# An antibody against dihydroneopterin aldolase, residue by residue

Dihydroneopterin aldolase is a bacterial enzyme of folate synthesis. The site considered here combines a helical surface with neighbouring loops, and the binder is an antibody Fv. All structures and shifts in binding come from computation, not experiment.

Target sequence: MDRIFIDELRVEAWVGIYPRERGARQTIELNLEFGVPDAAAQHDDIADTIDYAEVIARIRKELGERHFNLLETLGEFVVAMLTEDFGAPWVKISIAKTGVARGVKRVGVAIERGKLA

Starting antibody: VH: EVKLVESGGDLVKPGGSLKLSCAASGFTSKFFWMSWVRQTPDKRLEWVATITRKGSLKYYPDSVKGRFTISRDNAKNTLYLQIDSLKSEDTAIYFCARSEGFGYMAYWGQGTSVTVSS VL: DIVMTQSPATLSVTPGDRVSLSCRASQTVLKNLHWYQQKSHESPRLLIKFASESISGIPSRFSGSGSGSDFTLSINSVEPEDVGVYYCQNDFSFGYTFGGGTKLEIK

The predicted pose of the binder on its target:
Amino acid sequence: MDRIFIDELRVEAWVGIYPRERGARQTIELNLEFGVPDAAAQHDDIADTIDYAEVIARIRKELGERHFNLLETLGEFVVAMLTEDFGAPWVKISIAKTGVARGVKRVGVAIERGKLA
Amino acid sequence: EVKLVESGGDLVKPGGSLKLSCAASGFTSKFFWMSWVRQTPDKRLEWVATITRKGSLKYYPDSVKGRFTISRDNAKNTLYLQIDSLKSEDTAIYFCARSEGFGYMAYWGQGTSVTVSS
Amino acid sequence: DIVMTQSPATLSVTPGDRVSLSCRASQTVLKNLHWYQQKSHESPRLLIKFASESISGIPSRFSGSGSGSDFTLSINSVEPEDVGVYYCQNDFSFGYTFGGGTKLEIK
Repeated sequence: MDRIFIDELRVEAWVGIYPRERGARQTIELNLEFGVPDAAAQHDDIADTIDYAEVIARIRKELGERHFNLLETLGEFVVAMLTEDFGAPWVKISIAKTGVARGVKRVGVAIERGKLA
Repeated sequence: EVKLVESGGDLVKPGGSLKLSCAASGFTSKFFWMSWVRQTPDKRLEWVATITRKGSLKYYPDSVKGRFTISRDNAKNTLYLQIDSLKSEDTAIYFCARSEGFGYMAYWGQGTSVTVSS
Repeated sequence: DIVMTQSPATLSVTPGDRVSLSCRASQTVLKNLHWYQQKSHESPRLLIKFASESISGIPSRFSGSGSGSDFTLSINSVEPEDVGVYYCQNDFSFGYTFGGGTKLEIK
């Protein structure tokens, strides 16, 4: 299965349970990898594949407009967008905050859903 | 025209179960999130469930989590709400609504009445 | 949870009056605030989305304003068919919450 990847996507998002986190967006880093339907490579047609520019735009819009308590919940929301709305048969993502602890470059979650063919 | 028609409301005893249905017409339901909202006798509106376009995620408030199950059959253009372990505070009119993502509800059904009484 | 507080609870008016209905959130919801009208024996009807965006088929006398935590629904010139209960709803945080409603009635 052919896969699309989007690395080091930085997004402003409303995430966290503390009051300061509800008053301002935080920059998070997403790494996305997702499968495409098998027919895409055979027809050279954008209609048969996933438009990664639309994925990026949609993630920025959705994550900028609502609050999530946990990175895990935000991650499941992005996974559902890719699988349900964009038709990805398999998705692997990571979502991280940077600079949260001394000696730690980033802390986050990773989610894998669906089946690799 | 968009139409949502709920059914399955009834008089039930505490601890009982009920399954509500919502038949959708005038649109293809798989393109939309769907929600259930109830109106209690004091006229308050309470959201109780939301389901994504293909059902991979389901959301509930803490007050009903574990007792209510939202589901959908997109081939039949139908939304369901399974209500278990019914309590007197579940007495309400239950509305089905078409949601715009995780957001506002542009279309509502007429509601189905659930009464929980000894 | 974000608590939505509406005031007044009841508003008695004469047709032609300009009225304002208040909705206050317990914390910021940006512009993620929507208004609904429910007439007697009917289901809720969406009036305004995202604080101030109009809805096709809704009379232009209805308008919304505000952002953050303070929101207003205005009816420029009340008509007899506007009798009903008006609810605000946020969707900013996970889970929707509704205000308690403002009942609009004609004297």

Antibody residues are marked HC (heavy chain) or LC (light chain) and numbered sequentially along each chain; unmarked residues belong to the target. In the starting model, HC CDR2 surrounds Glu84 on a helix, while the light chain meets Trp14, Arg22 and the stretch from Glu65 to His67. Each variant is compared with the parent sequence, the best design up to that point.

## The helix face and the His67 loop

Q: What happens when HC Leu57→Phe is paired with LC Phe92→Tyr?

A: The pair is predicted to weaken binding sharply. In the parent, HC Leu57 rests against Glu76 and Ala80, while LC Phe92 lies against Trp14, Arg66 and His67 and shares a backbone hydrogen bond with His67. The variant cannot be placed reliably. Either larger side chain might crowd its surroundings, but their effects cannot be separated.

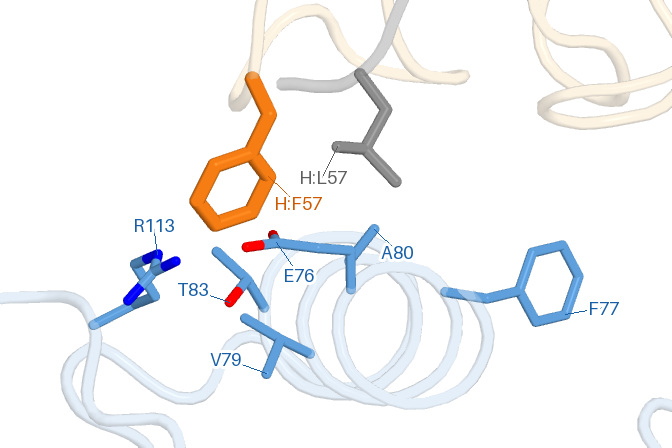
HC Leu57→Phe near Glu76, Phe77 and Ala80, with the old side chain gray, the new one orange and target residues blue. Dashes in these pictures mark polar contacts in a single prediction; the text follows the consensus of the predictions, so the two can differ.

Q: How does HC Gly55→Leu fare?

A: It is expected to hurt. The glycine's backbone hydrogen-bonds to Glu84, whereas leucine keeps no lasting contact and the antibody sits differently. This CDR2 turn may need a backbone shape that glycine adopts most easily.

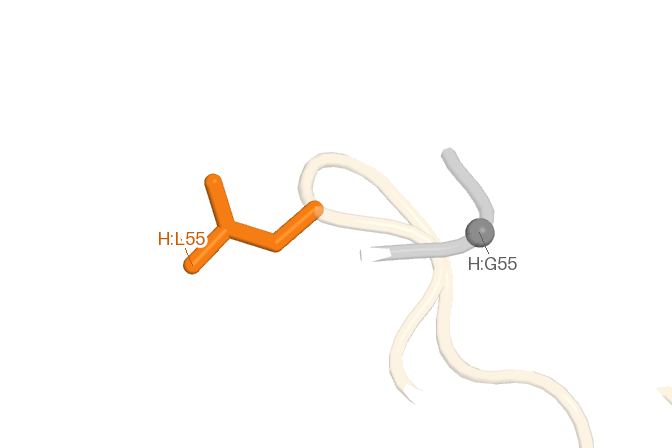
HC Gly55→Leu, with the old binder laid onto the new pose and no target residue near enough to draw.

Q: What does LC Phe94→Tyr do?

A: Predicted binding falls steeply. The phenylalanine only grazes His67, yet adding a hydroxyl leaves the binding position uncertain. So light a contact does not explain the loss.

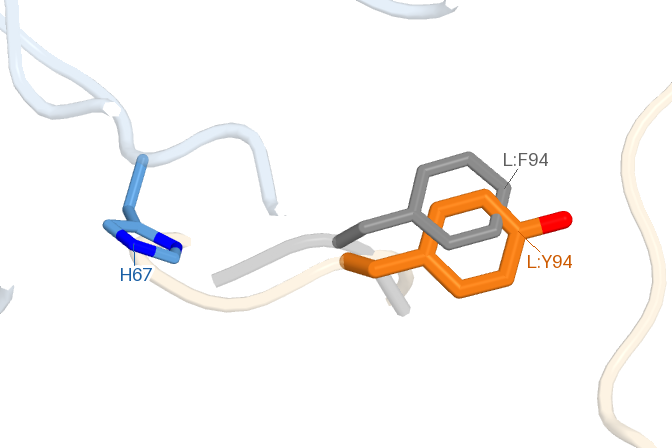
LC Phe94→Tyr beside His67, with the variant overlaid on the earlier pose.

Q: What about LC Asn32→Asp?

A: This is expected to hurt badly. Asparagine hydrogen-bonds to the backbone of Glu65, and the aspartate variant has no dependable model. Aspartate has a similar shape, but it probably cannot donate that bond, and it brings negative charge near a glutamate.

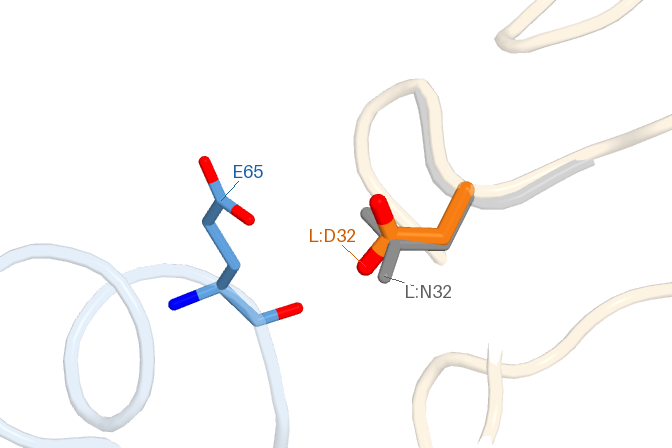
LC Asn32→Asp beside Glu65, with the variant overlaid on the earlier pose.

## The rim and the polar contacts

Q: How do HC Tyr59→Phe and LC Gln27→Tyr work together?

A: They are predicted to strengthen binding, and both enter the parent sequence. HC residue 59 trades a faint contact with Phe77 for one with Thr73. LC Gln27 lay against Arg22; tyrosine keeps that contact and reaches Pro19, while LC Thr28 now meets Trp14. Aromatic rings sit well against proline and arginine, a plausible source of the gain, though neither change is tested alone.

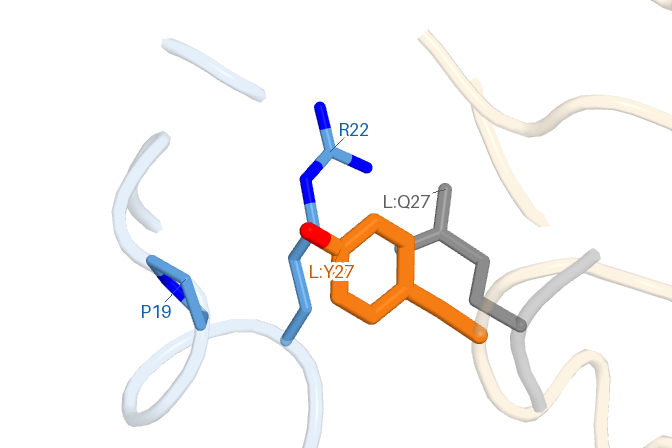
LC Gln27→Tyr with Pro19 and Arg22.

Q: What follows from reversing a charge with HC Arg53→Glu?

A: A large predicted weakening. Arginine forms a salt bridge with Asp85 and a backbone hydrogen bond to Glu84, although it lies near the positive Arg58. With glutamate, no convincing arrangement emerges. Keeping the salt bridge seems to matter more than relieving repulsion from Arg58.

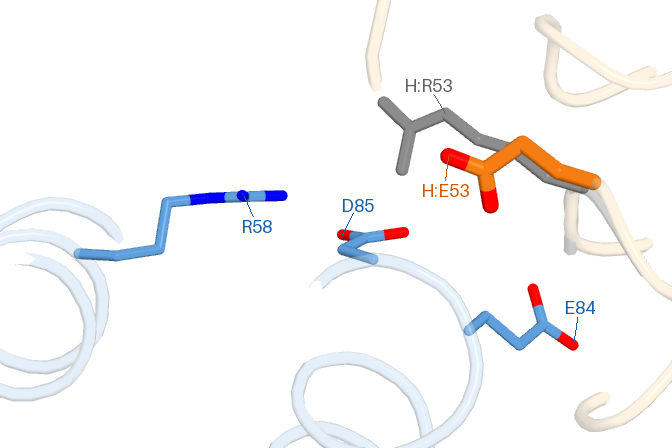
HC Arg53→Glu near Arg58, Glu84 and Asp85, with the variant overlaid on the earlier pose.

Q: And LC Asn32→Leu?

A: Leucine is expected to hurt greatly. It touches Glu65 but cannot make the side-chain hydrogen bond to that residue's backbone. Aspartate and leucine both lack asparagine's amide, suggesting that this position needs a hydrogen-bond donor.

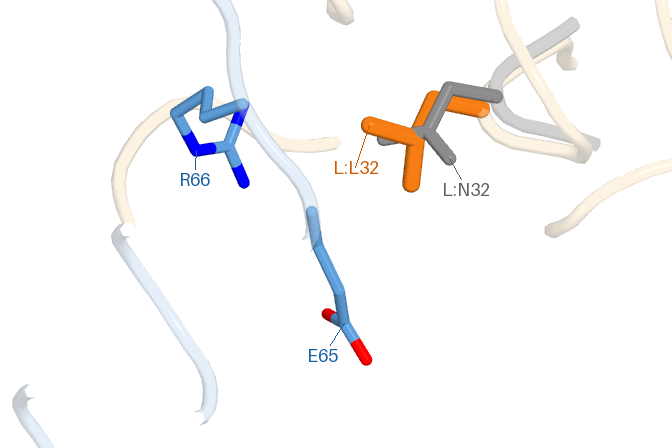
LC Asn32→Leu with Glu65 and Arg66.

Q: What comes of HC Ser56→Thr with LC Leu30→Phe?

A: Binding is predicted to be much weaker. Threonine preserves serine's hydrogen bonds and close fit with Glu84, and phenylalanine meets Trp14 as leucine did. LC Thr28 loses touch with Trp14, but that hardly explains so large a drop, and neither change can be singled out.

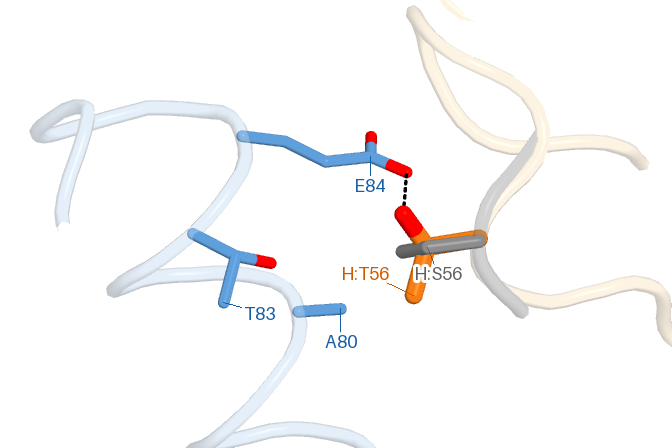
HC Ser56→Thr with Ala80, Thr83 and Glu84.

Q: Does HC Lys54→Arg make a difference?

A: Predicted binding holds about level, so lysine stays. Arginine still lies against Glu84 and bonds to it through its own backbone, but loses lysine's hydrogen bond to the Glu84 backbone. That bond appears dispensable.

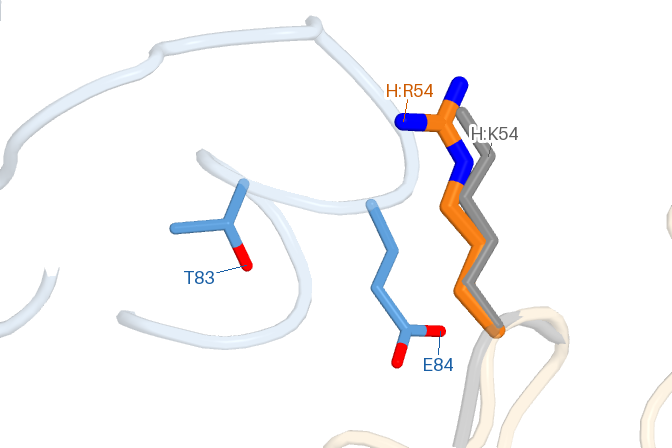
HC Lys54→Arg with Thr83 and Glu84.

## Around Arg66 and Glu84

Q: What is the effect of HC Phe102→Ala?

A: It is expected to help, and alanine joins the parent sequence. The CDR3 phenylalanine leaned against Arg66 and Phe77. Alanine gives up that packing, but its backbone hydrogen-bonds to Arg66, and LC Phe94 gains contact with the same arginine. Removing the ring may let the loops settle more comfortably.

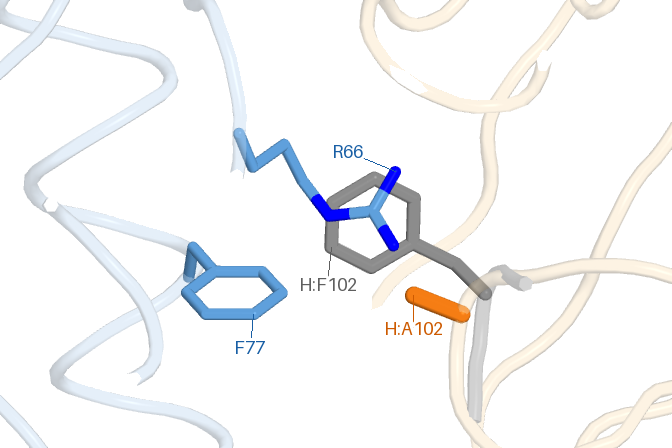
HC Phe102→Ala with Arg66 and Phe77.

Q: How does the target respond to HC Thr52→Leu with HC Arg53→Phe?

A: The two are predicted to weaken binding severely. Leucine touches Phe77, phenylalanine spreads across Phe77, Ala80, Met81, Glu84 and Asp85, and other heavy-chain residues gain contacts. However, the threonine's hydrogen bond to Glu84 and the salt bridge to Asp85 vanish, as do the backbone bonds from HC Gly55 and HC Ser56 to Glu84. Hydrophobic contact apparently cannot replace this polar network.

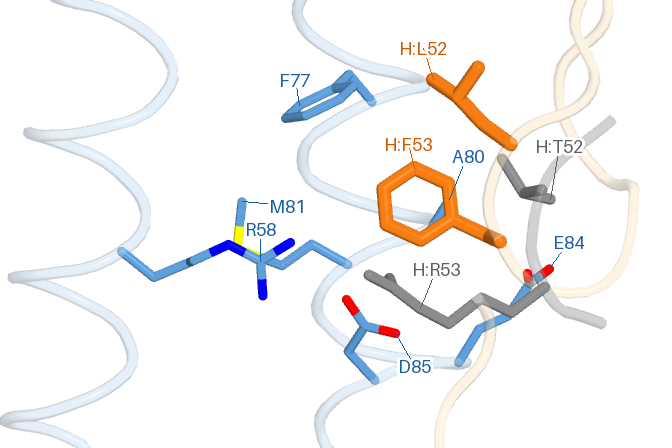
HC Thr52→Leu and HC Arg53→Phe with Phe77, Met81, Glu84 and Asp85.

Q: Where does LC Tyr96→Met lead?

A: To weaker predicted binding. Tyrosine brushes Arg66, methionine makes no consistent contact, and LC Ser93 loses its hydrogen bond to His67. The ring may help hold LC CDR3 in position.

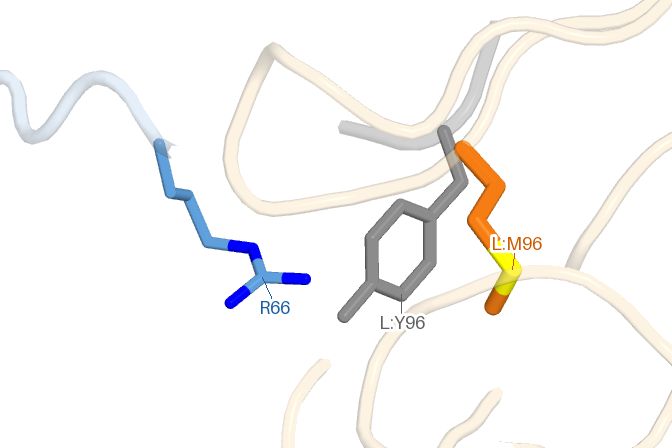
LC Tyr96→Met with Arg66.

Q: What about HC Thr52→Asn alongside HC Glu100→Pro?

A: Together they are expected to hurt considerably. HC Thr52 hydrogen-bonds to Glu84, HC Glu100 has no regular target partner, and the variant's placement is unresolved. Asparagine might disturb the Glu84 network, or proline might distort HC CDR3; either could be responsible.

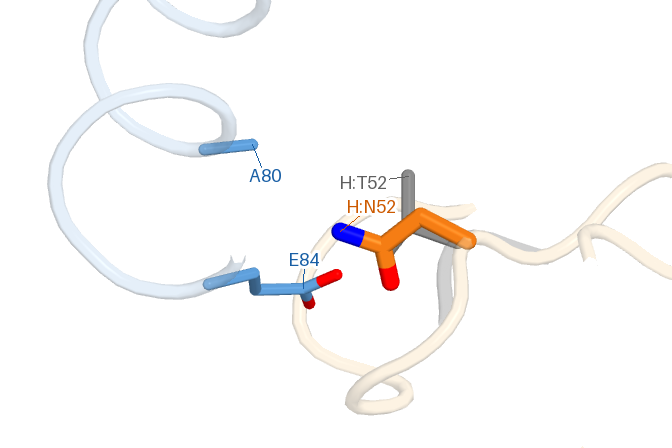
HC Thr52→Asn near Ala80 and Glu84, with the variant overlaid on the earlier pose.

## The CDR loops and their neighbours

Q: What does LC Gly95→Pro bring?

A: It is predicted to strengthen binding and is carried forward. Neither residue stays in contact with the target. LC Asp91 even loses a backbone hydrogen bond to Arg66, and LC Phe94 loses contact with Arg66 and Phe68. The contacts do not explain the gain, though proline may stiffen LC CDR3 in a useful shape.

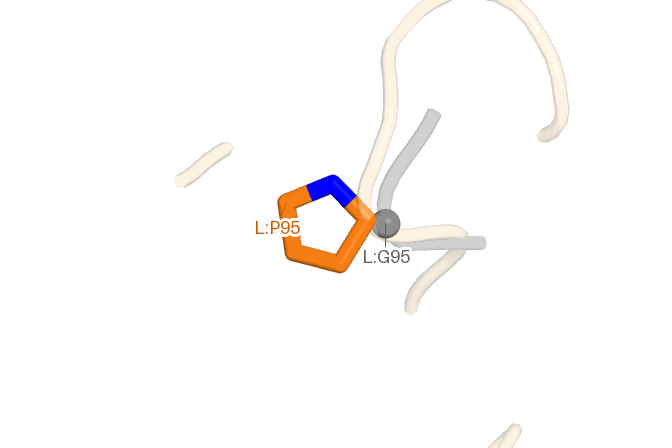
LC Gly95→Pro, with no target residue near enough to draw.

Q: Does LC Thr28→Glu shift anything?

A: Little change in binding is expected, and threonine remains. Both side chains rest against Trp14, so the position seems to tolerate extra length and charge without profiting from them.

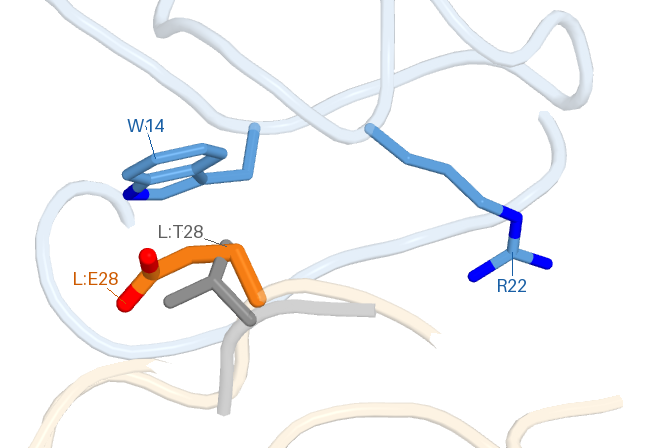
LC Thr28→Glu with Trp14 and Arg22.

Q: How do HC Thr52→Ser and HC Ala102→Thr combine?

A: Predicted binding is essentially unchanged, so neither is kept. Serine retains the hydrogen bond to Glu84. HC Ala102 by now only skims Arg66, whereas threonine hydrogen-bonds to it and touches Phe77. HC Phe59 also meets Thr73 and LC Phe94 regains Arg66, yet the added contacts bring no net benefit.

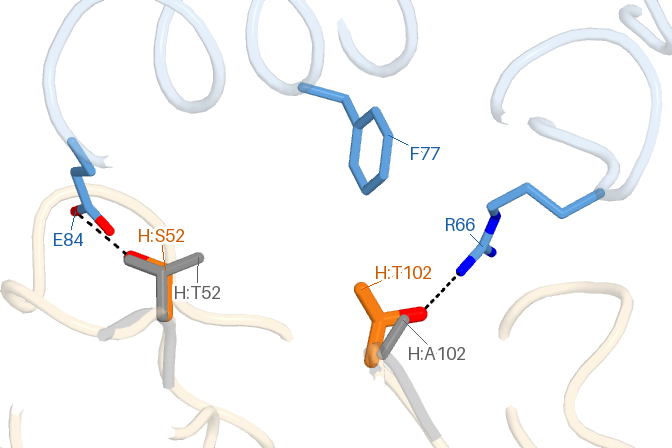
HC Thr52→Ser and HC Ala102→Thr with Arg66, Phe77 and Glu84.

## What this target wants

The best design carries HC Tyr59→Phe, HC Phe102→Ala, LC Gln27→Tyr and LC Gly95→Pro. It is predicted to bind far better than the starting antibody, with a confidently modelled interface.

Its sequence: VH: EVKLVESGGDLVKPGGSLKLSCAASGFTSKFFWMSWVRQTPDKRLEWVATITRKGSLKFYPDSVKGRFTISRDNAKNTLYLQIDSLKSEDTAIYFCARSEGAGYMAYWGQGTSVTVSS VL: DIVMTQSPATLSVTPGDRVSLSCRASYTVLKNLHWYQQKSHESPRLLIKFASESISGIPSRFSGSGSGSDFTLSINSVEPEDVGVYYCQNDFSFPYTFGGGTKLEIK

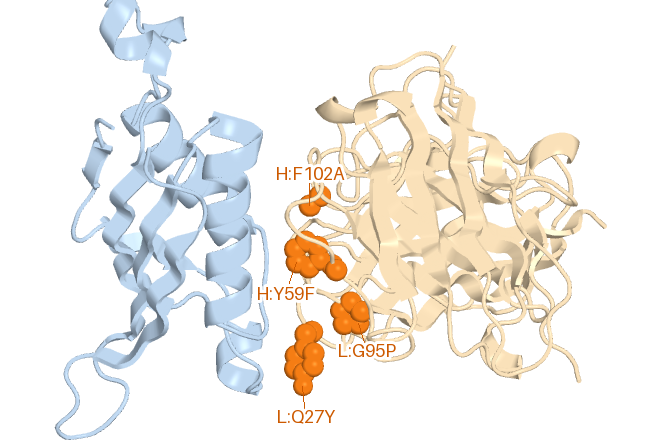
The final complex, with the target pale blue, the antibody pale orange and side chains that differ from the start as orange spheres.

On the helix, the predictions favor a polar cradle for Glu84: a small hydroxyl side chain at HC 52, glycine at HC 55, serine at HC 56 and backbone hydrogen bonds from HC 53 through 56. HC Arg53 pairs with Asp85, and HC 54 accepts lysine or arginine. Nearby, HC Trp33 covers Phe77 and HC Leu57 covers Glu76 and Ala80.

On the light-chain side, they favor asparagine at LC 32 for the Glu65 backbone, LC Phe92 and LC Ser93 against His67, and LC Leu30 against Trp14. LC Tyr27, adopted together with HC Phe59, extends the interface to Pro19. A small residue at HC 102 suits the space by Arg66, and LC CDR3 does best with LC Phe94, LC Pro95 and LC Tyr96.

The predictions argue against acidic side chains at HC 53 or LC 32, against trading hydrogen bonds for hydrophobic bulk, and against assuming that a conservative change is harmless.